Design review: a nanobody against a bacterial nucleotidyltransferase domain

The target is a nucleotidyltransferase domain-containing protein from an Anaerolineae bacterium, and the binder is a nanobody. Every structure and every effect on binding described here is an estimate from computer models, and none has been tested in the laboratory. Residues are numbered sequentially along each chain as shown, not by an antibody numbering scheme.

Target sequence: MADSTPIAMLPLTEELLKEIRKRVVNAFAPERVILFGSYAESRPTADSDLDLLVVTERPVSREERLQRMQGLFRDMPLPIQVITISRQEFEETRDVIGGIAYPAAKYGRVIYEKPF

Starting binder sequence: QVQLQESGGGTVQPGGSLKLSCSAAPEPGFSVFAMGWFRQAPGQEREFVAGILMDEDGTYYADSVKGRFTISRDNAMNAVYLQMNSVKAEDTAVYYCAALLERGGVVSWRDEYYWGQGTQVTVSS

This is the structural model for those sequences.
Amino acid sequence: MADSTPIAMLPLTEELLKEIRKRVVNAFAPERVILFGSYAESRPTADSDLDLLVVTERPVSREERLQRMQGLFRDMPLPIQVITISRQEFEETRDVIGGIAYPAAKYGRVIYEKPF
Amino acid sequence: QVQLQESGGGTVQPGGSLKLSCSAAPEPGFSVFAMGWFRQAPGQEREFVAGILMDEDGTYYADSVKGRFTISRDNAMNAVYLQMNSVKAEDTAVYYCAALLERGGVVSWRDEYYWGQGTQVTVSS
């Protein structure tokens, strides 16, 4: 029973989560960062990505997101996906089934919120 | 939950300086995500003054205090300080230390601040 955890799956420790948070906050200056998907629901597999919804005051263009993502997680031990969304779009879609923010708002864990 | 202890309030002349301190004692399993200062003058709502992230870079100031007040922290003491310079009559208020907690890297969804008891700052000639 000692080897029930797959070798390829890295546990999401508090230390790793805080390092990911720090990098995302520095790169995007967000209002909120929400962990969602399989890691947030404690059911990741070896192929799971870490899914982050990054809520910003203003929309972030695809080009700007790619620029800020460049090299951001190069040394991380697991794949990290970032979806950026404005505060307005987050609020408009958080309670709508099928809305872009719905999974994160409903089943996510907030790992950062701009305190002030 | 967290116990907050404020100090440093008092009377200061216009243009003078004062330094406020607040230390936090969170319950086991919690850590302090952010700390800051709010203030409330008689007949007014409590308003944000300054805040700081405890484990990351990030300082925040109300427009009315930018350039005059500086917030800093001491992580070993779980404490924050508000250096108030060039004080004005409108800075007169009860200043409240505030804290946000986290557990396992998760911040409360509800934006629930914990509050200190308040310390009076009076700017008078």

The starting design sits on three neighboring pieces of the target: a helix carrying E14, L17, K18, R21 and K22, a strand running from R109 to E113, and the loop K114, P115 and F116 that follows it. The loop is the greasy part. The binder's A34, L53, Y60 and L100 pack against P115, while A34, F38, F48, Y60 and Y113 cover F116. The helix is the positively charged part. There, the binder's D55 pairs with K18, E56 with R21, and E102 with both, while F33 lies against R21 and Y112. Along the strand, the binder's V107 forms a backbone-to-backbone hydrogen bond with V110, with V106 and W109 packing nearby. At the strand's end, the binder's D111 sits close to the target's E113, two negative charges side by side. This design is the first incumbent.

Round 1. The mutation is G36Y, at the end of CDR1. G36 has no side chain and makes only slight contact with the target's F116, so tyrosine brings a large aromatic ring to a place that had none. The change is predicted to weaken binding, and the incumbent stays. The model gives no dependable position for Y36, so its contacts cannot be read. A likely reason is that the ring is too bulky for the space beside F116.

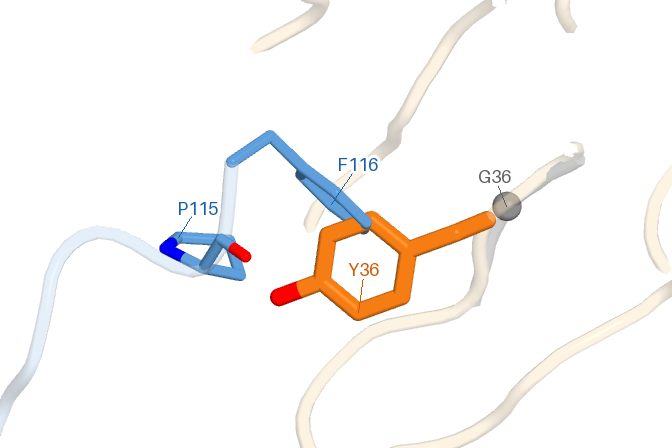
Close-up of G36Y laid onto the earlier design's pose, with the old residue in gray, the new one in orange and the target's P115 and F116 in blue. These views use one predicted model apiece and draw its polar contacts as dashes; a bond that most other predictions lack is treated as absent in the text.

Round 2. The mutation is L100M in CDR3. L100 packs against the target's P115, and methionine is also nonpolar and of similar size, but more flexible. The modelled interaction is essentially unchanged, so the incumbent is kept. M100 rests on P115 just as L100 did, which probably explains the level result: one greasy side chain stands in for another.

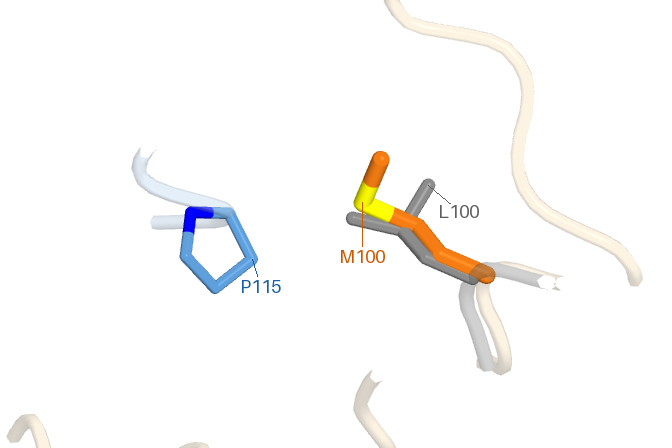
Close-up of L100M beside the target's P115.

Round 3. The mutation is Y60S, at the edge of CDR2. Y60 lies across K114, P115 and F116 of the target loop, and serine replaces its broad ring with a small polar group. The modelled interface deteriorates, and the incumbent remains in place. S60 has no reliably modelled position. The loss plausibly comes from giving up the aromatic surface that covered the loop.

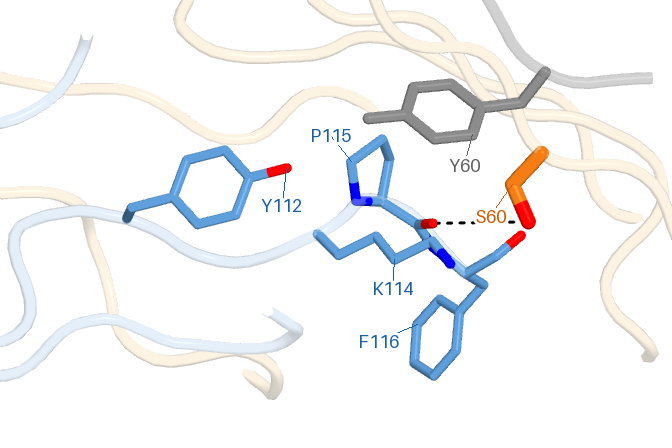
Close-up of Y60S near the target's Y112, K114, P115 and F116.

Round 4. The mutation is D111N, late in CDR3. D111 sits close to the target's E113, like charge facing like charge. Asparagine has nearly the same size and shape but is neutral. This variant outperforms the incumbent in silico and replaces it. N111 now packs against E113, and its side chain hydrogen-bonds to the backbone of K114. Removing a negative charge from beside E113 is the likely source of the gain.

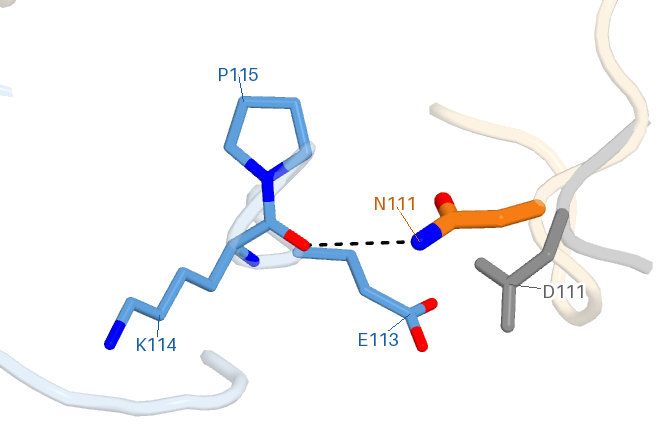
Close-up of D111N near the target's E113, K114 and P115.

Round 5. The mutation is E56L in CDR2. E56 packs against the target's R21 and forms a salt bridge with it, whereas leucine is uncharged and nonpolar, so the mutation trades an ion pair for greasy contact. Binding is predicted to strengthen by a large margin, and E56L is carried forward. L56 packs against R21, K22 and Y112, while the binder's W109 loses its contact with V110. It seems that nonpolar cover over the aromatic Y112 and the carbon-rich stems of R21 and K22 is worth more here than one salt bridge at the surface.

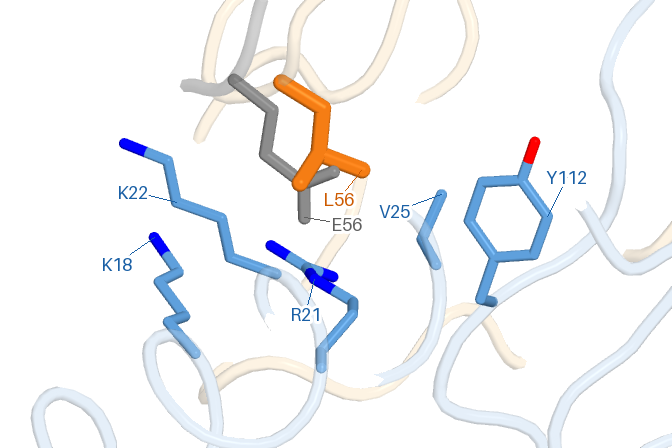
Close-up of E56L near the target's K18, R21, K22, V25 and Y112.

Round 6. The mutation is F33Y in CDR1. In the current incumbent, F33 packs against the target's R21, Y112 and P115. Tyrosine keeps the ring and adds a hydroxyl group. The modelled interaction gets stronger, and Y33 enters the new incumbent. Its side chain hydrogen-bonds to the backbone of E113, though the packing listed for F33 no longer appears. The added polar group, able to use the strand's backbone, is a reasonable explanation.

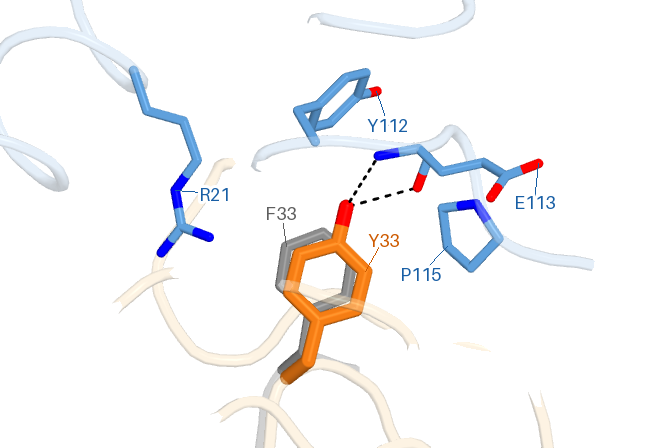
Close-up of F33Y near the target's R21, Y112, E113 and P115.

Round 7. Two mutations come together: F30L in CDR1 and W109G in CDR3. Neither F30 nor W109 has a steady contact with the target in the incumbent, W109 having lost its hold on V110 in round 5. The pair is expected to help, and both changes are carried forward. L30 and G109 do not touch the target steadily either. The differences appear elsewhere: the binder's D55 exchanges its salt bridge with K18 for one with R21, and its R110 now packs against E113. The contacts do not show which mutation matters, or whether both do.

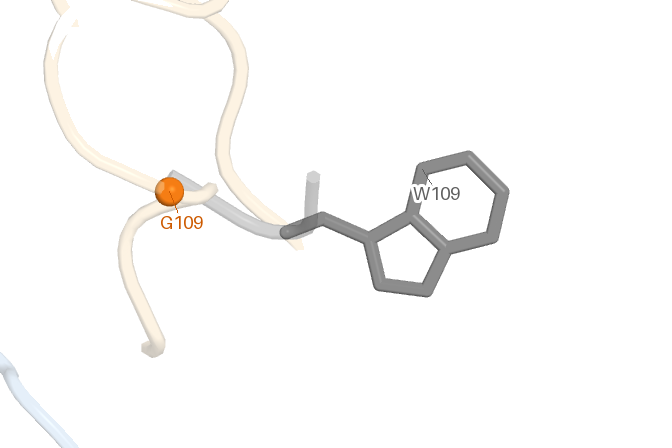
Close-up of W109G, with the old binder laid onto the new pose and no target residue near enough to be drawn.

Round 8. Y33A in CDR1 is combined with R110Q in CDR3. Y33 hydrogen-bonds to the backbone of E113. R110 forms a salt bridge with E113 and packs on it, but also lies near the target's R32, a like charge. Alanine removes nearly all of the first side chain, and glutamine removes the charge of the second. The double variant falls far behind in silico, so the incumbent is retained. A33 reaches nothing steadily, and Q110 makes only slight contact with R32 and E113. Around them, D55 loses its salt bridge with R21, L56 moves from R21 to V25, and Y60 lets go of P115. Losing the aromatic ring at 33 may be part of the cause, but this pair cannot divide the blame.

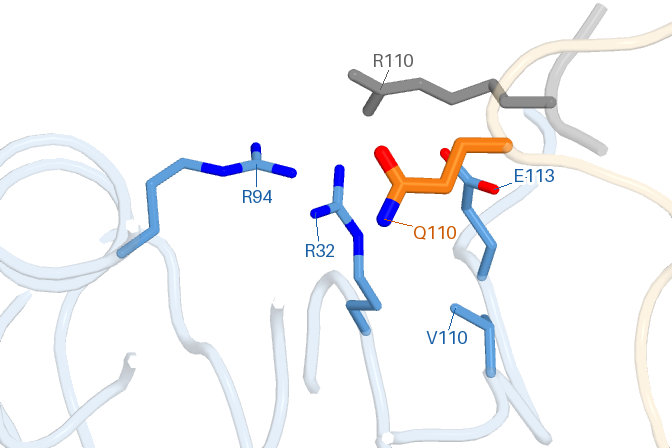
Close-up of R110Q near the target's R32, R94, V110 and E113.

Round 9. Y60N in CDR2 is paired with E102Q in CDR3. Y60 packs against P115 and F116, and E102 forms salt bridges with K18 and R21. Both replacements are neutral and polar. Together they are expected to hurt binding badly, and the incumbent stands. N60 does gain a hydrogen bond to the backbone of F116, and Q102 keeps one to R21, while D55 picks up a salt bridge with K18. Those polar contacts apparently do not repay the lost ring and the lost charge, although the share owed to each is unknown.

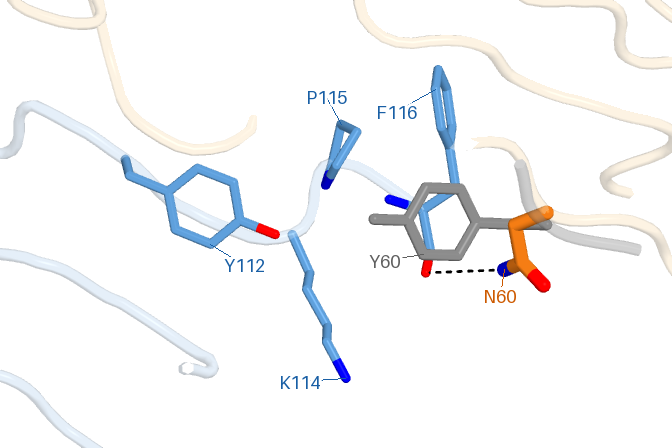
Close-up of Y60N near the target's Y112, K114, P115 and F116.

Round 10. The mutation is Y33K, returning to the CDR1 position whose tyrosine hydrogen-bonds to the backbone of E113. Lysine is long and flexible, and it carries a positive charge in place of a ring. The modelled interface deteriorates severely, and the incumbent is unchanged. K33 ends up close to the target's R21, and the whole binder shifts. D55 loses its salt bridge with R21, L56 moves from R21 to V25, Y60 leaves P115, and D57 makes new contacts with N26. Repulsion between K33 and R21 is a likely contributor.

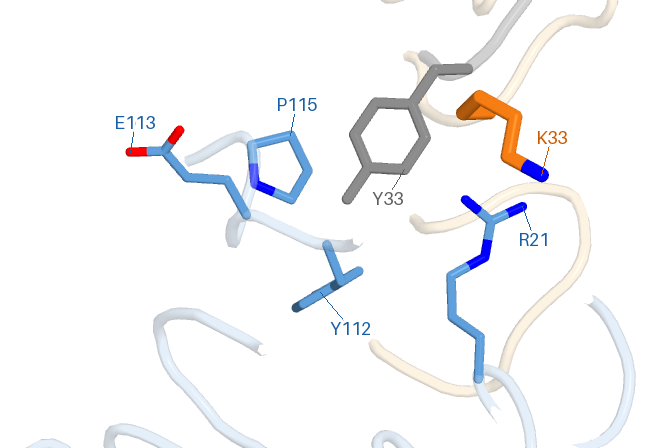
Close-up of Y33K near the target's R21, Y112, E113 and P115.

Round 11. The mutation is G105S, near the middle of CDR3. G105 lies lightly against E14, L17, K18, R21, V110 and I111, where the target's helix and strand meet the binder. Serine adds only a small polar group. Even so, the variant greatly underperforms the incumbent, which is kept. S105 packs against L17, and D55 swaps its salt bridge from R21 to K18. Nothing in these contacts accounts for so large a drop; tight space around the glycine is one possibility.

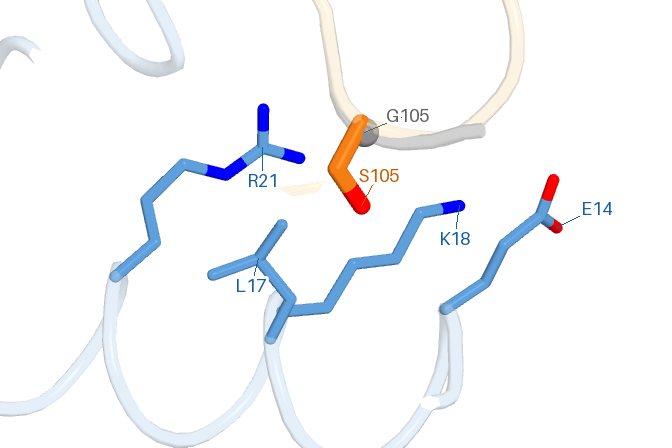
Close-up of G105S near the target's E14, L17, K18 and R21.

Round 12. The mutation is G105R, at the same glycine with the same light contacts. Arginine is far larger than serine and positively charged. Binding is predicted to weaken greatly, and the incumbent holds. R105 cannot be placed with confidence. Its bulk is the likely problem, and its charge, so near K18 and R21, may add to it.

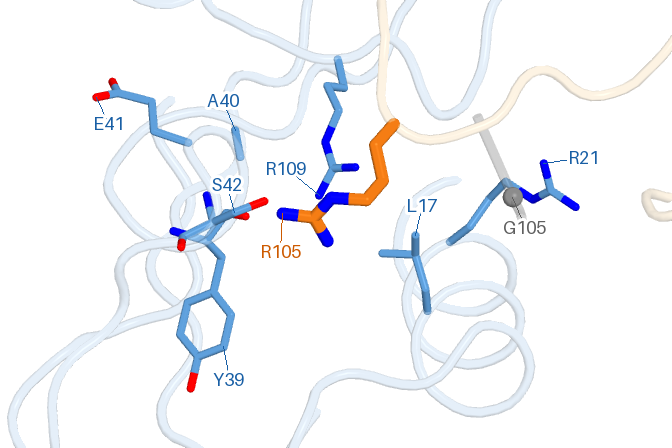
Close-up of G105R laid onto the earlier design's pose, near the target's L17, R21, Y39, A40, E41, S42 and R109.

Round 13. The mutation is R110G in CDR3, this time with Y33 left intact. R110 pairs with and packs on E113 while sitting near the like-charged R32. Glycine removes the whole side chain. The prediction barely moves, and the incumbent stays. G110 has no steady contact with the target, and D55 gains a salt bridge with K18. Perhaps the attraction to E113 was largely offset by the repulsion from R32.

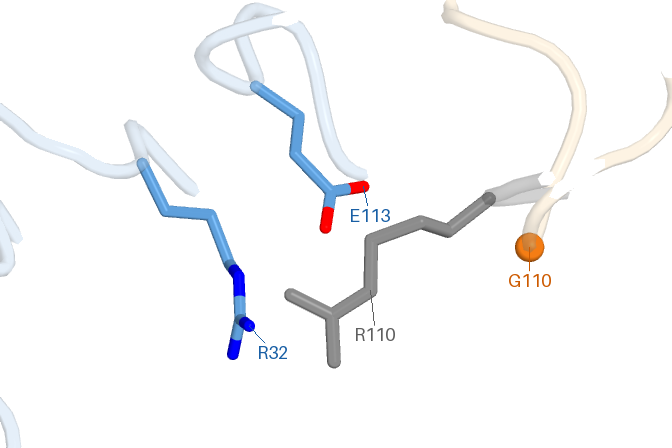
Close-up of R110G near the target's R32 and E113.

Round 14. The mutation is L53V in CDR2. L53 packs against P115, and valine is also nonpolar but shorter. The modelled interaction gets weaker, so L53 stays in the incumbent. V53 still touches P115, yet its surroundings rearrange: Y33 packs on R21, L56 moves from R21 to V25, Y60 hydrogen-bonds to Y112, and Y113 loses its packing on F116. The shorter side chain probably fills the space beside P115 less well.

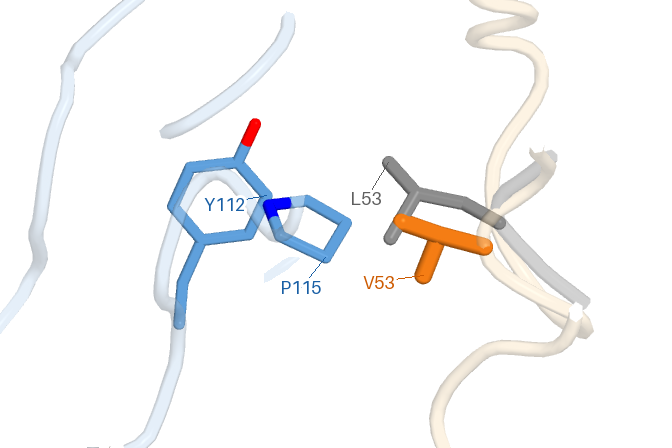
Close-up of L53V near the target's Y112 and P115.

Round 15. Y33F in CDR1 is combined with L100V in CDR3. Y33 hydrogen-bonds to the backbone of E113, and L100 packs on P115. The first change removes a hydroxyl group, and the second shortens a nonpolar side chain. The double variant comes out about level with the incumbent, which is kept. F33 packs against R21, Y112 and P115, V100 only grazes P115, the backbone of R110 hydrogen-bonds to E113, and D55 loses its salt bridge with R21. The ring packing at 33 may make up for the lost hydrogen bond, though a paired test cannot establish that.

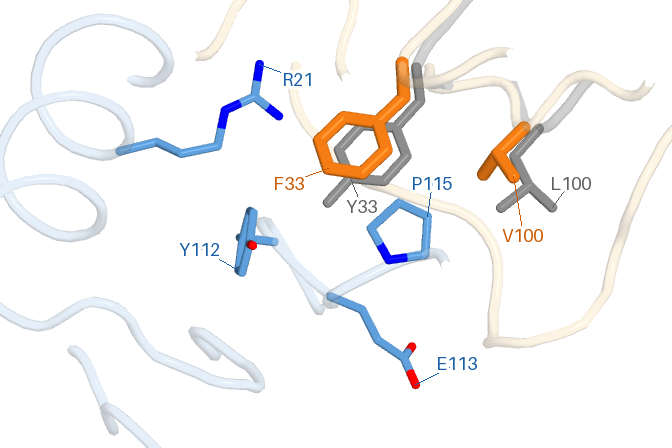
Close-up of Y33F and L100V near the target's R21, Y112, E113 and P115.

Round 16. Y33R in CDR1 is combined with E102Q in CDR3. Y33 contributes its hydrogen bond to the backbone of E113, and E102 its salt bridges with K18 and R21. The pair adds a positive charge and removes a negative one. The result is expected to be much poorer binding, and the incumbent is untouched. Neither new side chain has a trustworthy modelled position. Both changes are unfavorable in charge beside a positive helix, which probably matters, but their effects cannot be separated.

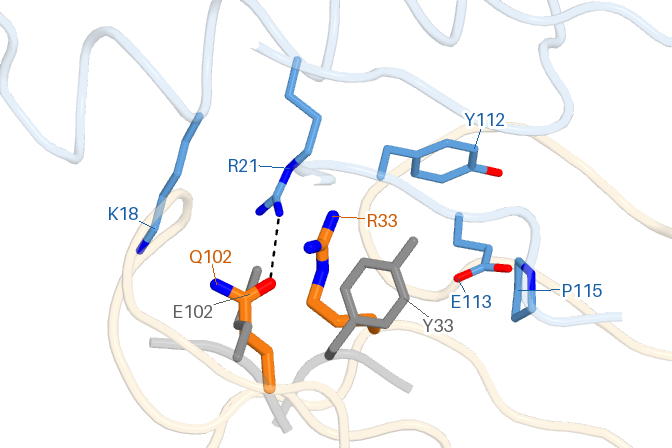
Close-up of Y33R and E102Q near the target's K18, R21, Y112, E113 and P115.

Round 17. The mutation is L56G in CDR2. L56 covers R21, K22 and Y112, and glycine leaves no side chain to do so. The modelled interface gets far worse, and the incumbent remains. G56 has no steady contact with the target. Y33 packs on R21 and V107 on Y112, but E102 now lies near the target's E14, a like charge. The loss of nonpolar cover at 56 is the simplest explanation.

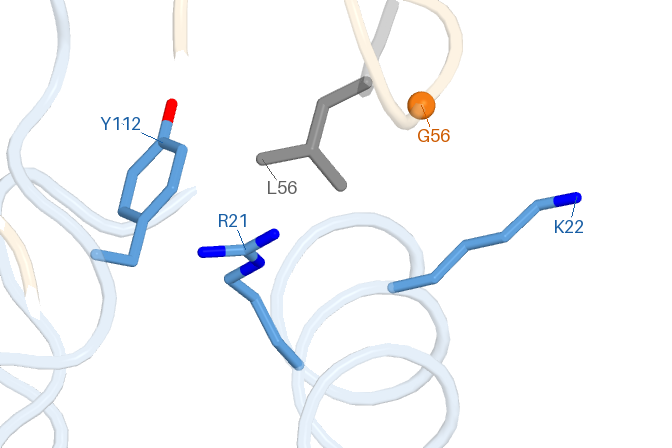
Close-up of L56G near the target's R21, K22 and Y112.

The overall best is therefore the incumbent set in round 7, carrying D111N, E56L, F33Y, F30L and W109G. It is predicted to bind far more strongly than the starting design.

Final binder sequence: QVQLQESGGGTVQPGGSLKLSCSAAPEPGLSVYAMGWFRQAPGQEREFVAGILMDLDGTYYADSVKGRFTISRDNAMNAVYLQMNSVKAEDTAVYYCAALLERGGVVSGRNEYYWGQGTQVTVSS

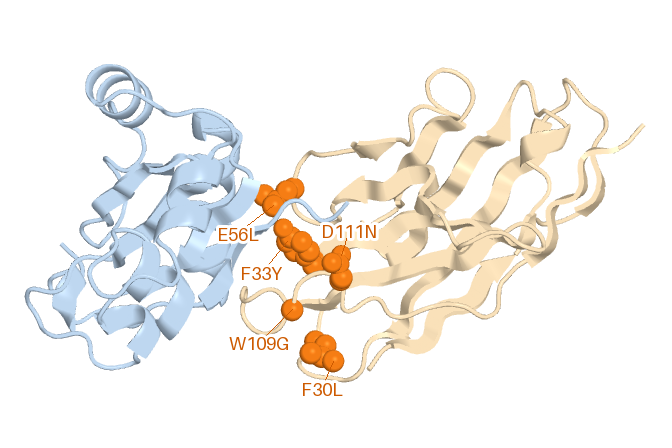
The whole final complex, with the target in pale blue, the binder in pale orange and the side chains that differ from the start as orange spheres.

What the predictions favor is a binder that is greasy over the loop, negative at chosen points along the helix, and free of negative charge beside E113. For P115 and F116, that means nonpolar and aromatic side chains. Leucine at 53 is preferred to valine, and tyrosine at 60 to serine. Asparagine at 60 also did badly, though only alongside E102Q. Position 100 is more forgiving: methionine matches leucine, and valine was tolerated in a pair.

Position 56, over R21, K22 and Y112, wants a nonpolar side chain: leucine is far ahead of both glutamate and glycine. Position 33 wants an aromatic ring. Tyrosine improved on phenylalanine when tested alone, but a later pair containing phenylalanine came out level, so the value of the hydroxyl group is less certain than that of the ring. Lysine there is strongly disfavored, and arginine and alanine fared poorly in pairs.

Facing K18 and R21, the acids at 55 and 102 look useful. D55 was never mutated, and E102Q was tried only with other changes, so neither contribution has been isolated. Beside E113, neutral asparagine at 111 is preferred to aspartate, while R110 appears dispensable despite its salt bridge. Glycine should be kept at 105, where even serine is costly, and at 36, where tyrosine is unfavorable. Above all, avoid new positive charge facing the helix, bulk at the tight glycines, and small or polar replacements where the loop needs greasy cover.